# Minibinder variants against an Enterococcus cecorum transposase family protein

The target was a transposase family protein from Enterococcus cecorum.

Target sequence: KMSLLNNIKKTCQSTTTFIKKLLSIKDDNITFPTYTDALSEEEVHGVPSKVFSGLLSYPENPYCCPKCGVVGSVIKHTPKASLIQMIPFQNVPAYLRLYKQRYRCKDCDHTFSATTNIVDENCYISKALKFAILSDLKQKCSMTDIANRYFVSPKTVERILKSYTYEVNPYTYQLPE

Starting binder: SEEKIKQLLKELEEIEESEDIISKELDKNGIQNLSPEISIHKIEAIFSNLERIIEELEEIAKQ

Backbone model:
């Protein structure tokens, strides 16, 4: 009957699931509502890269303003994009252009963004990529090889290792030889 | 018309099968260790074909 739109909607939902598996995304608030722009090719830092474009948005506007507490005052505000580095597809760098839905309080004009656990605050490298780098470090791959493999600087690899070492053993007594 | 719709829906099924195959590989090996037969070009083809098929279906639905 009138099922073409239903088939299109089902396909869009399965495509969101597929992209999330490709990018190791486990945040229900991230969707890929416009699959026609979902995958593009762009130069990032001079390197041809694959860019997935997605939306981070809460299912409903927050109940109250987090600053002033007024109930029902929160409306949507213009989304803002950030570019997050993901695990490369073999030898091709991959990025997520994440359009973060912003919100504004009508009463106090406070603005804020939807948040996600796939990346640390003020970080542009996904947690999935950090863990992939850490996994290779445990396999004794050189820092230079890891940097080249994941399209990050050697300093970034070093920074990731230092952060992990502190979290696992903040009282480390073992010194490098 | 009806034959075209039938063809497009069959193409969607084939794409969903390809996605399922890749998804199972991702579950086992992760994106870093996909078999050589699953290349970035195959992933790109999935999205390119989805775009074409959905646009054609949407155009038909507007009639």
């Amino acid at each position: 009957k009138m099922s073409l739109l239903n088939n299109i909607k089902k396909t869009c939902q399965s495509t969101t699931t597929f992209i999330k598996k490709l990018l190791s995304i486990k945040d229900d608030n991230i969707t890929f509502p416009t699959y026609t722009d979902a995958l593009s090719e762009e130069e990032v830092h001079g390197v041809p890269s694959k860019v997935f474009s997605g939306l981070l948005s809460y299912p409903e506007n927050p109940y109250c303003c987090p600053k002033c507490g007024v109930v029902g005052s929160v409306i949507k505000h213009t989304p803002k994009a950030s570019l997050i580095q993901m695990i490369p597809f073999q030898n091709v760098p991959a990025y997520l252009r994440l359009y973060k839905q912003r919100y504004r309080c009508k009463d106090c004009d406070h603005t804020f963004s939807a948040t996600t656990n796939i990346v640390d605050e003020n970080c542009y490298i996904s947690k999935a990529l950090k863990f992939a780098i850490l996994s290779d470090l445990k396999q004794k791959c050189s820092m230079t090889d890891i940097a080249n493999r994941y399209f990050v600087s050697p300093k970034t690899v070093e920074r990731i290792l230092k952060s992990y070492t502190y979290e696992v053993n903040p009282y480390t007594y073992q010194l490098p030889e | 018309s009806e034959e075209k719709i039938k063809q497009l829906l069959k193409e969607l099924e084939e794409i969903e099968e390809s996605e399922d195959i890749i998804s199972k590989e991702l579950d086992k090996n992760g994106i870093q260790n996909l078999s050589p037969e699953i290349s970035i070009h195959k992933i790109e083809a999935i999205f390119s074909n989805l775009e074409r098929i959905i646009e054609e279906l949407e155009e038909i639905a507007k009639q």

All structures and binding outcomes described here were computed by a structure prediction model, and none was measured experimentally.

Round 1. The starting binder, the first baseline, received E51D and E58K in its second helix. E51 had rested against target T36, while E58 only grazed target I8 and Y35. Predicted affinity decreased sharply, and both edits were dropped. D51 hydrogen-bonded to target T36 and K58 met target I8, but binder I5 and L9 lost their contacts with target L4 and N7. A lysine beside this hydrophobic patch may have been unfavorable, although neither edit was tested alone.

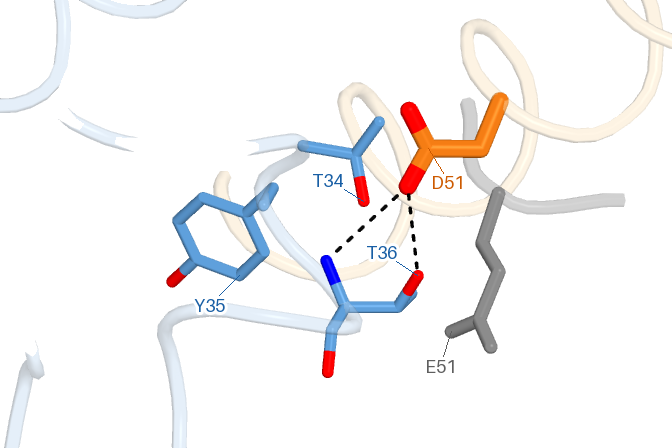
E51D beside target T34, Y35 and T36, with the old side chain in gray, the new one in orange and target residues in blue. Each close-up shows one of several predicted models, with close polar atoms joined by dashes; the discussion ignores those that don't recur across predictions.

Round 2. L26Y in the first helix was paired with E58L. L26 had lain against target K21 and L22, and E58 at the fringe of target I8 and Y35. The pair decreased predicted affinity and was not kept. Y26 retained the leucine's partners and L58 reached target I8, while binder I5 lost target L4. These contacts did not show which edit was responsible.

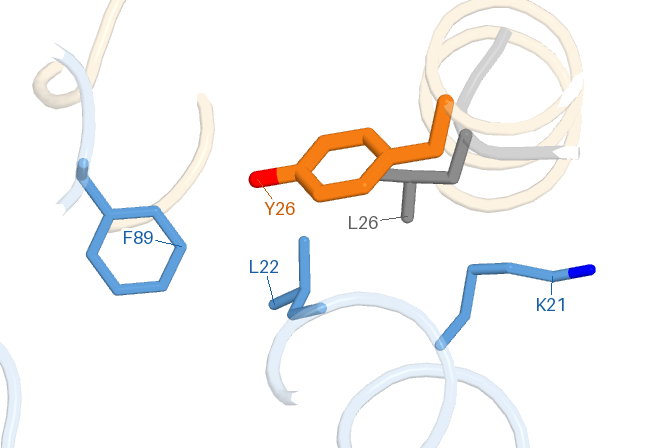
L26Y with target K21, L22 and F89.

Round 3. L57G removed a second-helix side chain that had touched target I8. Predicted affinity increased, and this variant became the baseline. G57 made only glancing contact, but binder L8 and L9 now met target L4, and binder L12 met target N7. Glycine usually destabilizes a helix, so the benefit may have come from making room for the target to settle against the binder's first helix.

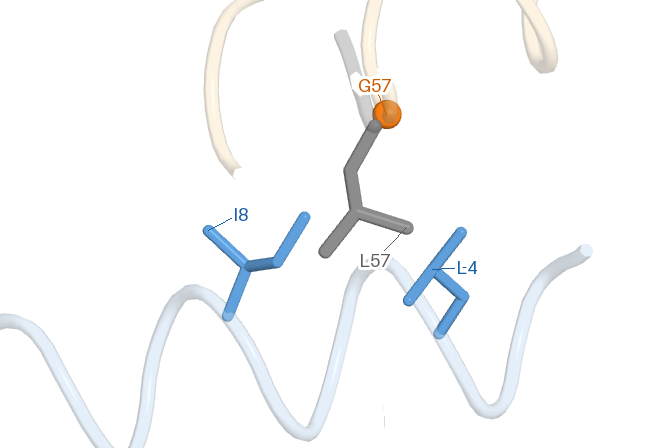
L57G near target L4 and I8.

Round 4. L12Y enlarged a first-helix residue nestled among target N7, I8 and T11. A large decrease in predicted affinity followed, and leucine stayed. Y12 touched target I8 and hydrogen-bonded to target T11, but binder I5 and L8 lost target L4, and binder L9 lost target N7. The ring probably pushed this end of the helix away, costing more than the hydrogen bond returned.

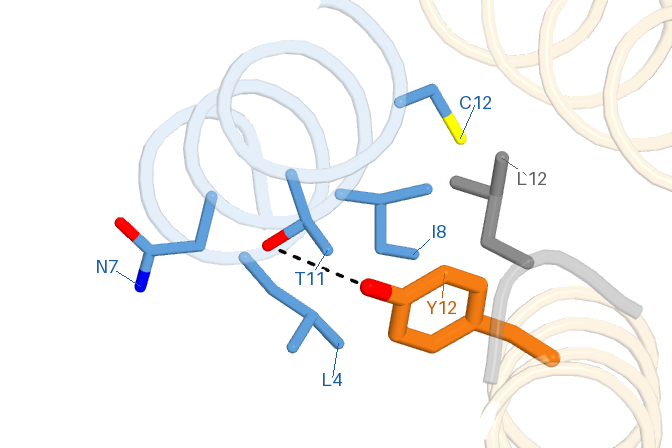
L12Y among target L4, N7, I8, T11 and C12.

Round 5. E19L replaced a first-helix glutamate that had hydrogen-bonded to target S14 and T15 and leaned on target F18. Predicted affinity was essentially unchanged, so the baseline stood. L19 lay against target S14 and F18, and binder E16 picked up a hydrogen bond to target S14. That bond and the leucine's nonpolar contact may have offset the bonds lost.

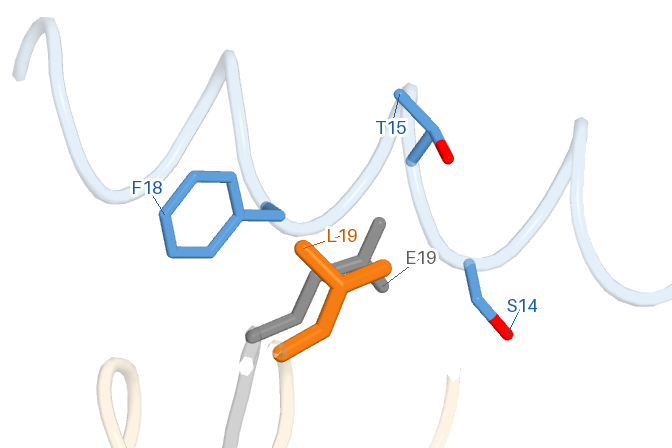
E19L facing target S14, T15 and F18.

Round 6. I31V, in the loop between the binder's helices, was combined with E51D. I31 had touched target I87 and F89, and E51 target T36. Together they increased predicted affinity, and both entered the baseline. V31 kept its hydrophobic partners and added a backbone hydrogen bond with target Q90. D51 hydrogen-bonded to the backbone of target Y35 and T36 and to the T36 side chain. Shorter side chains may have allowed a closer approach at both sites, but the credit could not be divided, and E51D had also been part of the losing pair in round 1.

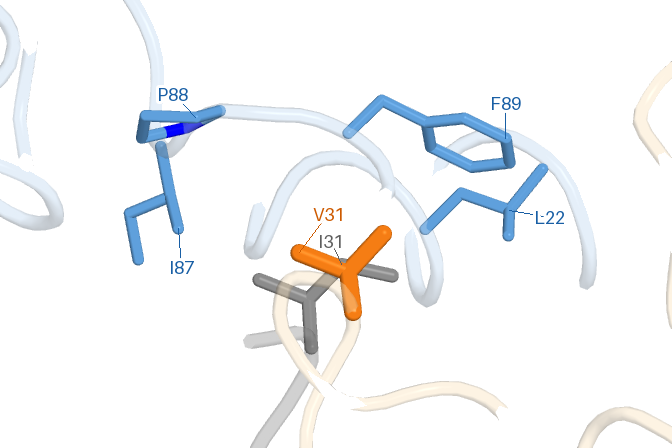
I31V with target L22, I87, P88 and F89.

Round 7. E44D and F47M changed the second helix. E44 had sat near the like-charged target E41, and F47 among target T15, F18, I19, Y35 and L39. Predicted affinity decreased greatly, and neither edit was retained. D44 formed a salt bridge with target K50 and a hydrogen bond to target Y35, yet remained near target E41. M47 reached only target F18 and Y35. Poorer filling of the hydrophobic pocket was a plausible cause, though the pairing left this uncertain.

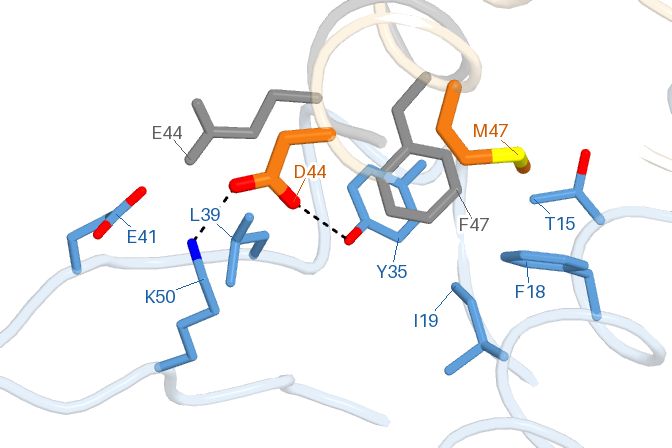
F47M and E44D with target T15, F18, I19, Y35, L39, E41 and K50.

Round 8. F47L came with L50R, one helical turn along. F47 had filled the pocket just described, and L50 had contacted target T11, C12, T15 and Y35. The result was a steep decrease in predicted affinity, leaving the baseline in place. L47 held only target F18 and Y35, while R50 ran along target C12, S14 and T15 and hydrogen-bonded to T15. Either an underfilled pocket or a charge in the middle of the interface could have been responsible.

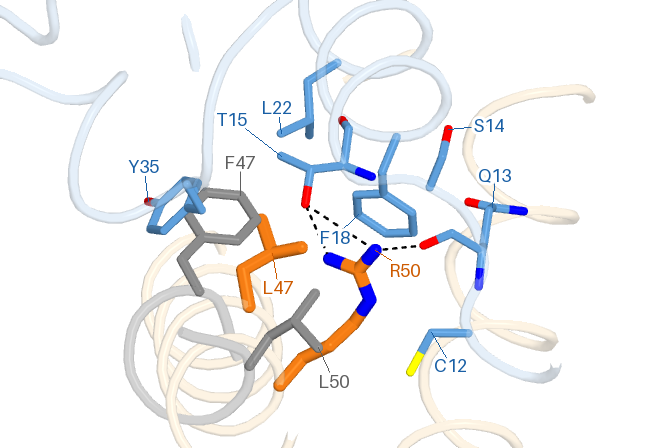
F47L and L50R with target C12, S14, T15, F18 and Y35.

Round 9. E16L replaced a first-helix glutamate that had made a salt bridge with target K10 and a hydrogen bond to target T11. Predicted affinity decreased markedly, and the edit was discarded. L16 merely brushed target T11, and binder L8, L12 and I15 each lost a contact. The glutamate's polar bonds, which a leucine side chain cannot form, probably helped hold this helix in position.

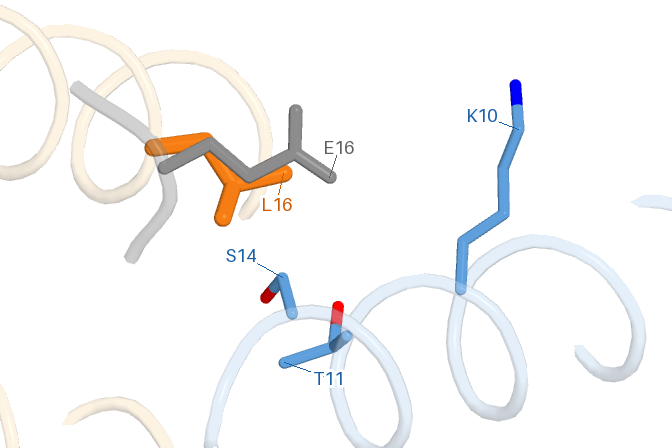
E16L near target K10, T11 and S14.

Round 10. E19K and L26I were made together. E19 had engaged target S14, T15 and F18, and L26 target K21 and L22. Predicted affinity hardly moved, and the baseline was retained. K19 kept hydrogen bonds to target S14 and T15 and added one to the backbone of target T11, while I26 kept the leucine's partners. Hydroxyl groups can both donate and accept hydrogen bonds, which may explain why the charge reversal was tolerated.

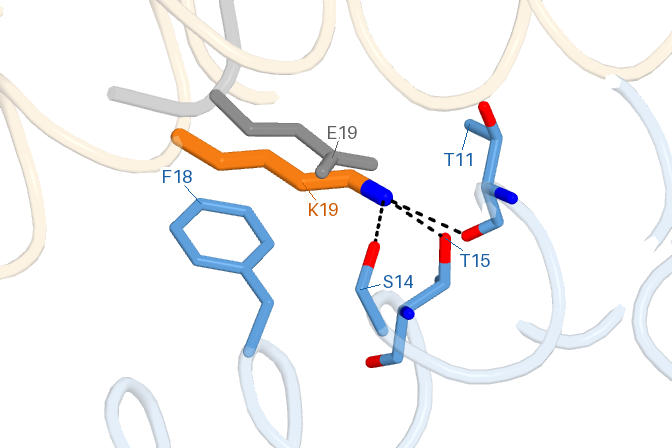
E19K with target T11, S14, T15 and F18.

Round 11. L8P and E19S both altered the first helix, where L8 had touched target L4 and E19 had met target S14, T15 and F18. Predicted affinity decreased heavily, and the pair was dropped. The binder could not be placed reliably, so no new contacts could be read. Proline disrupts helices and position 19 had tolerated other residues, making L8P the likelier cause, though it was not isolated.

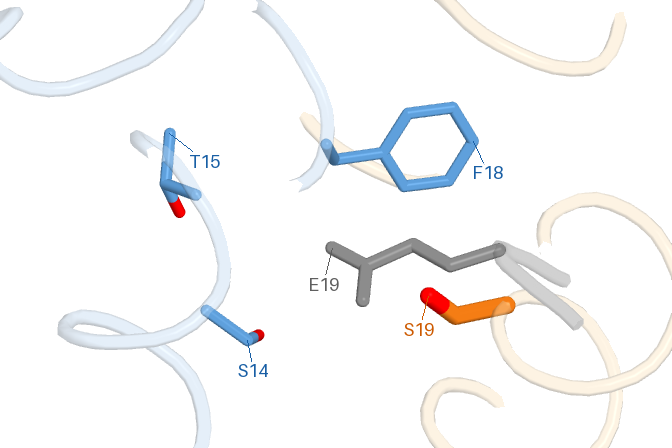
E19S with target S14, T15 and F18.

Round 12. L50Y put an aromatic ring where leucine had fitted between target T11, C12, T15 and Y35. This greatly decreased predicted affinity, and L50 was kept. Y50 touched only target T11, and binder I5, L9 and L12 lost contacts with target L4, N7 and I8, respectively. Tyrosine was probably too bulky for the site and shifted the neighboring helix.

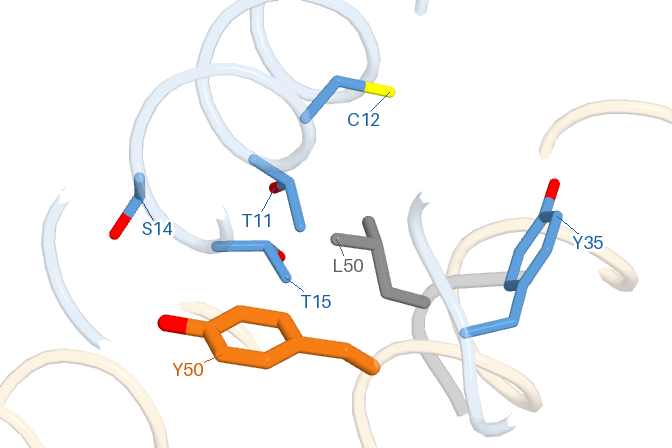
L50Y among target T11, C12, S14, T15 and Y35.

Round 13. L26I was tried alone, at the leucine adjoining target K21 and L22. There was no appreciable change in predicted affinity, and the edit was not carried forward. I26 touched the same two residues, while the binder's loop traded some hydrogen bonds for others. The site appeared to accept either aliphatic shape.

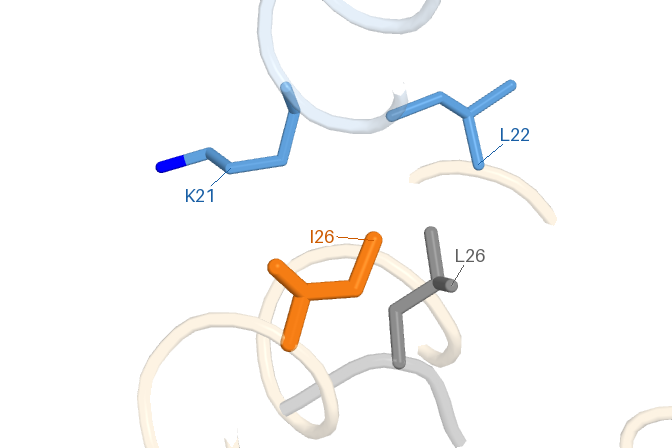
L26I beside target K21 and L22.

Round 14. I15V shortened a first-helix residue that had rested on target T11. Predicted affinity decreased steeply, so isoleucine remained. V15 had no persistent target contact, and binder E19 lost its hold on target T15. Valine was probably too short to reach, although the contacts only partly explained so large an effect from one carbon.

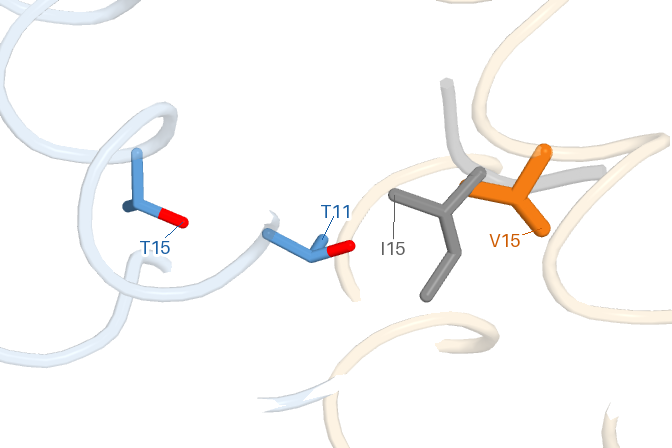
I15V near target T11 and T15.

Round 15. E44K reversed the charge of the binder glutamate lying close to target E41. An increase in predicted affinity made this the new baseline. K44 formed a salt bridge with target E41 and lay against target L39, and binder Q32 gained hydrogen bonds with target P88 and N91. Turning repulsion into attraction was the likely reason, a change that aspartate could not have made in round 7.

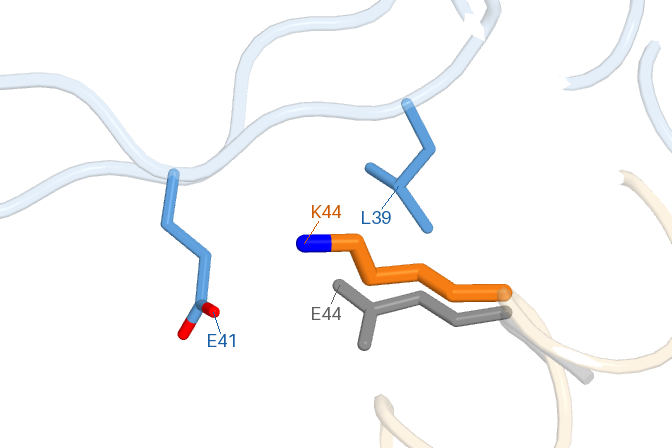
E44K with target L39 and E41.

Round 16. F47Y added a hydroxyl to the ring seated among target T15, F18, I19, Y35 and L39. Predicted affinity decreased by a wide margin, and the edit was rejected. Y47 kept target T15 and I19 and reached target A38, but lost the other three partners. The largely nonpolar pocket probably could not house the hydroxyl without displacing the ring.

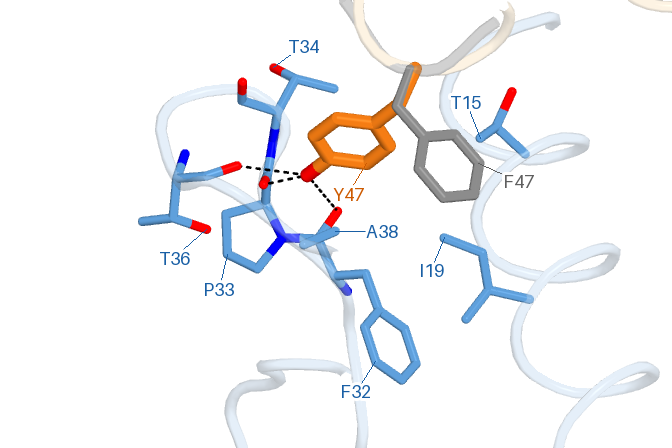
F47Y with target T15, I19, T36 and A38.

Round 17. I53Y replaced a second-helix isoleucine in contact with target I8. Predicted affinity showed a large decrease, and the baseline stood. The model found no dependable arrangement of the complex. The ring may have crowded target I8, but there were no reliable contacts to confirm this.

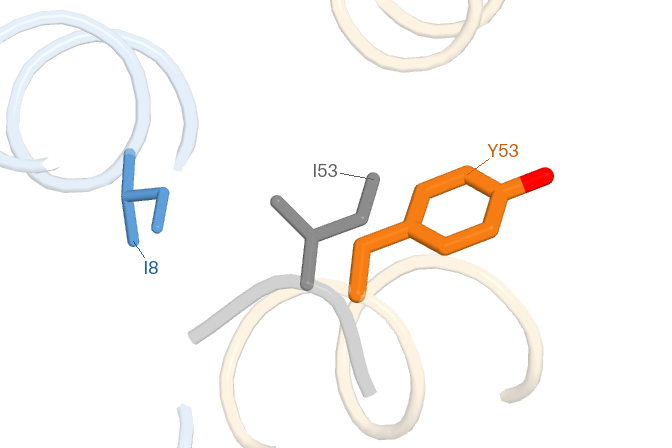
I53Y beside target I8.

Round 18. I43L changed the branching of a second-helix residue that had touched target F89. Predicted affinity stayed about level, and I43 was retained. L43 kept that contact and also reached target F18 and L39. The extra partners brought no clear benefit, suggesting that either hydrophobic side chain covered the patch adequately.

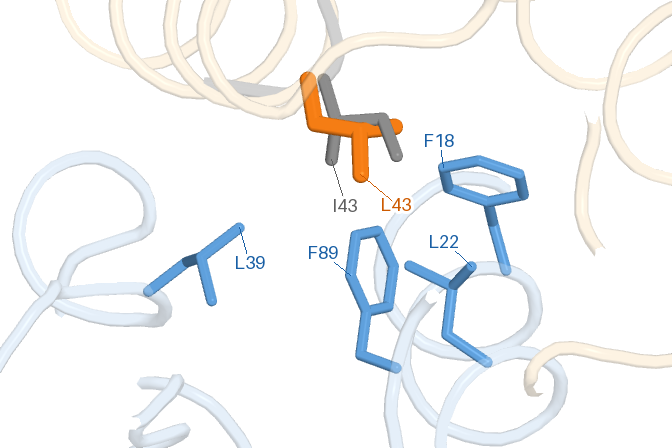
I43L among target F18, L22, L39 and F89.

Round 19. L34F in the loop was combined with I43E. L34 had contacted target F89 and Q90, with a backbone hydrogen bond to the latter, and I43 had also touched target F89. Predicted affinity decreased sharply, and both edits were dropped. F34 only skimmed the target, while E43 met target L39 and formed a salt bridge with target K50. Binder V31 and Q32 lost backbone hydrogen bonds with target Q90 and P88. Lost packing around target F89 probably outweighed the salt bridge, though the edits were not separated.

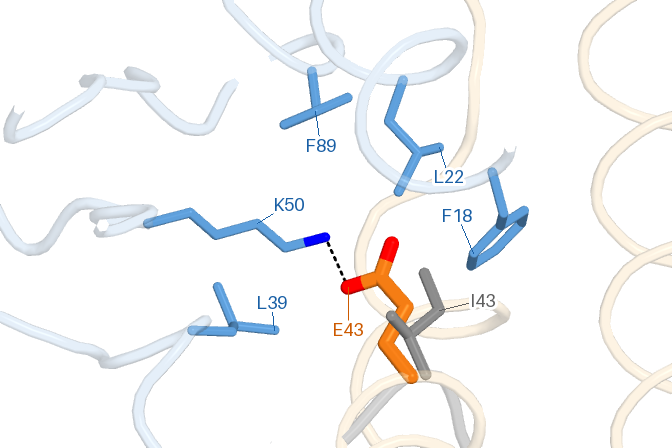
I43E with target F18, L22, L39, K50 and F89.

The best design was the baseline from round 15, carrying I31V, E44K, E51D and L57G. Its predicted affinity was far higher than that of the starting binder.

Final binder: SEEKIKQLLKELEEIEESEDIISKELDKNGVQNLSPEISIHKIKAIFSNLDRIIEEGEEIAKQ

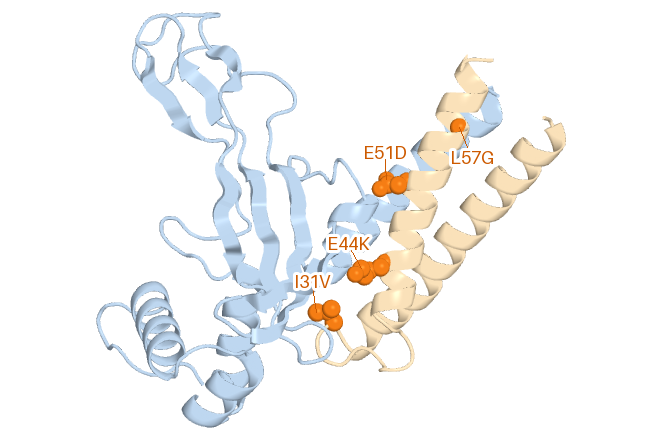
The final complex, with the target in pale blue, the binder in pale orange and side chains that differ from the start as orange spheres.

The predictions favored a closely fitted hydrophobic face along the target helix that carries I8, T11, T15 and F18. On the binder, this meant phenylalanine at 47, leucine at 12 and 50, and isoleucine at 15 and 53, with glycine preferred to leucine at 57. Charges were favored where they complemented the target, with binder E16 opposite target K10 and binder K44 opposite target E41. Binder V31 and D51, both hydrogen-bonded to the target backbone, were favored as a pair. Binder positions 26 and 43 accepted leucine or isoleucine, and 19 accepted glutamate, leucine or lysine.

The binder changes to avoid, according to the predictions, were tyrosine at 12, 47, 50 or 53, valine at 15 and leucine at 16. Paired edits also argued, less directly, against proline in the first helix, nonaromatic residues at 47 and charges at 43 or 50.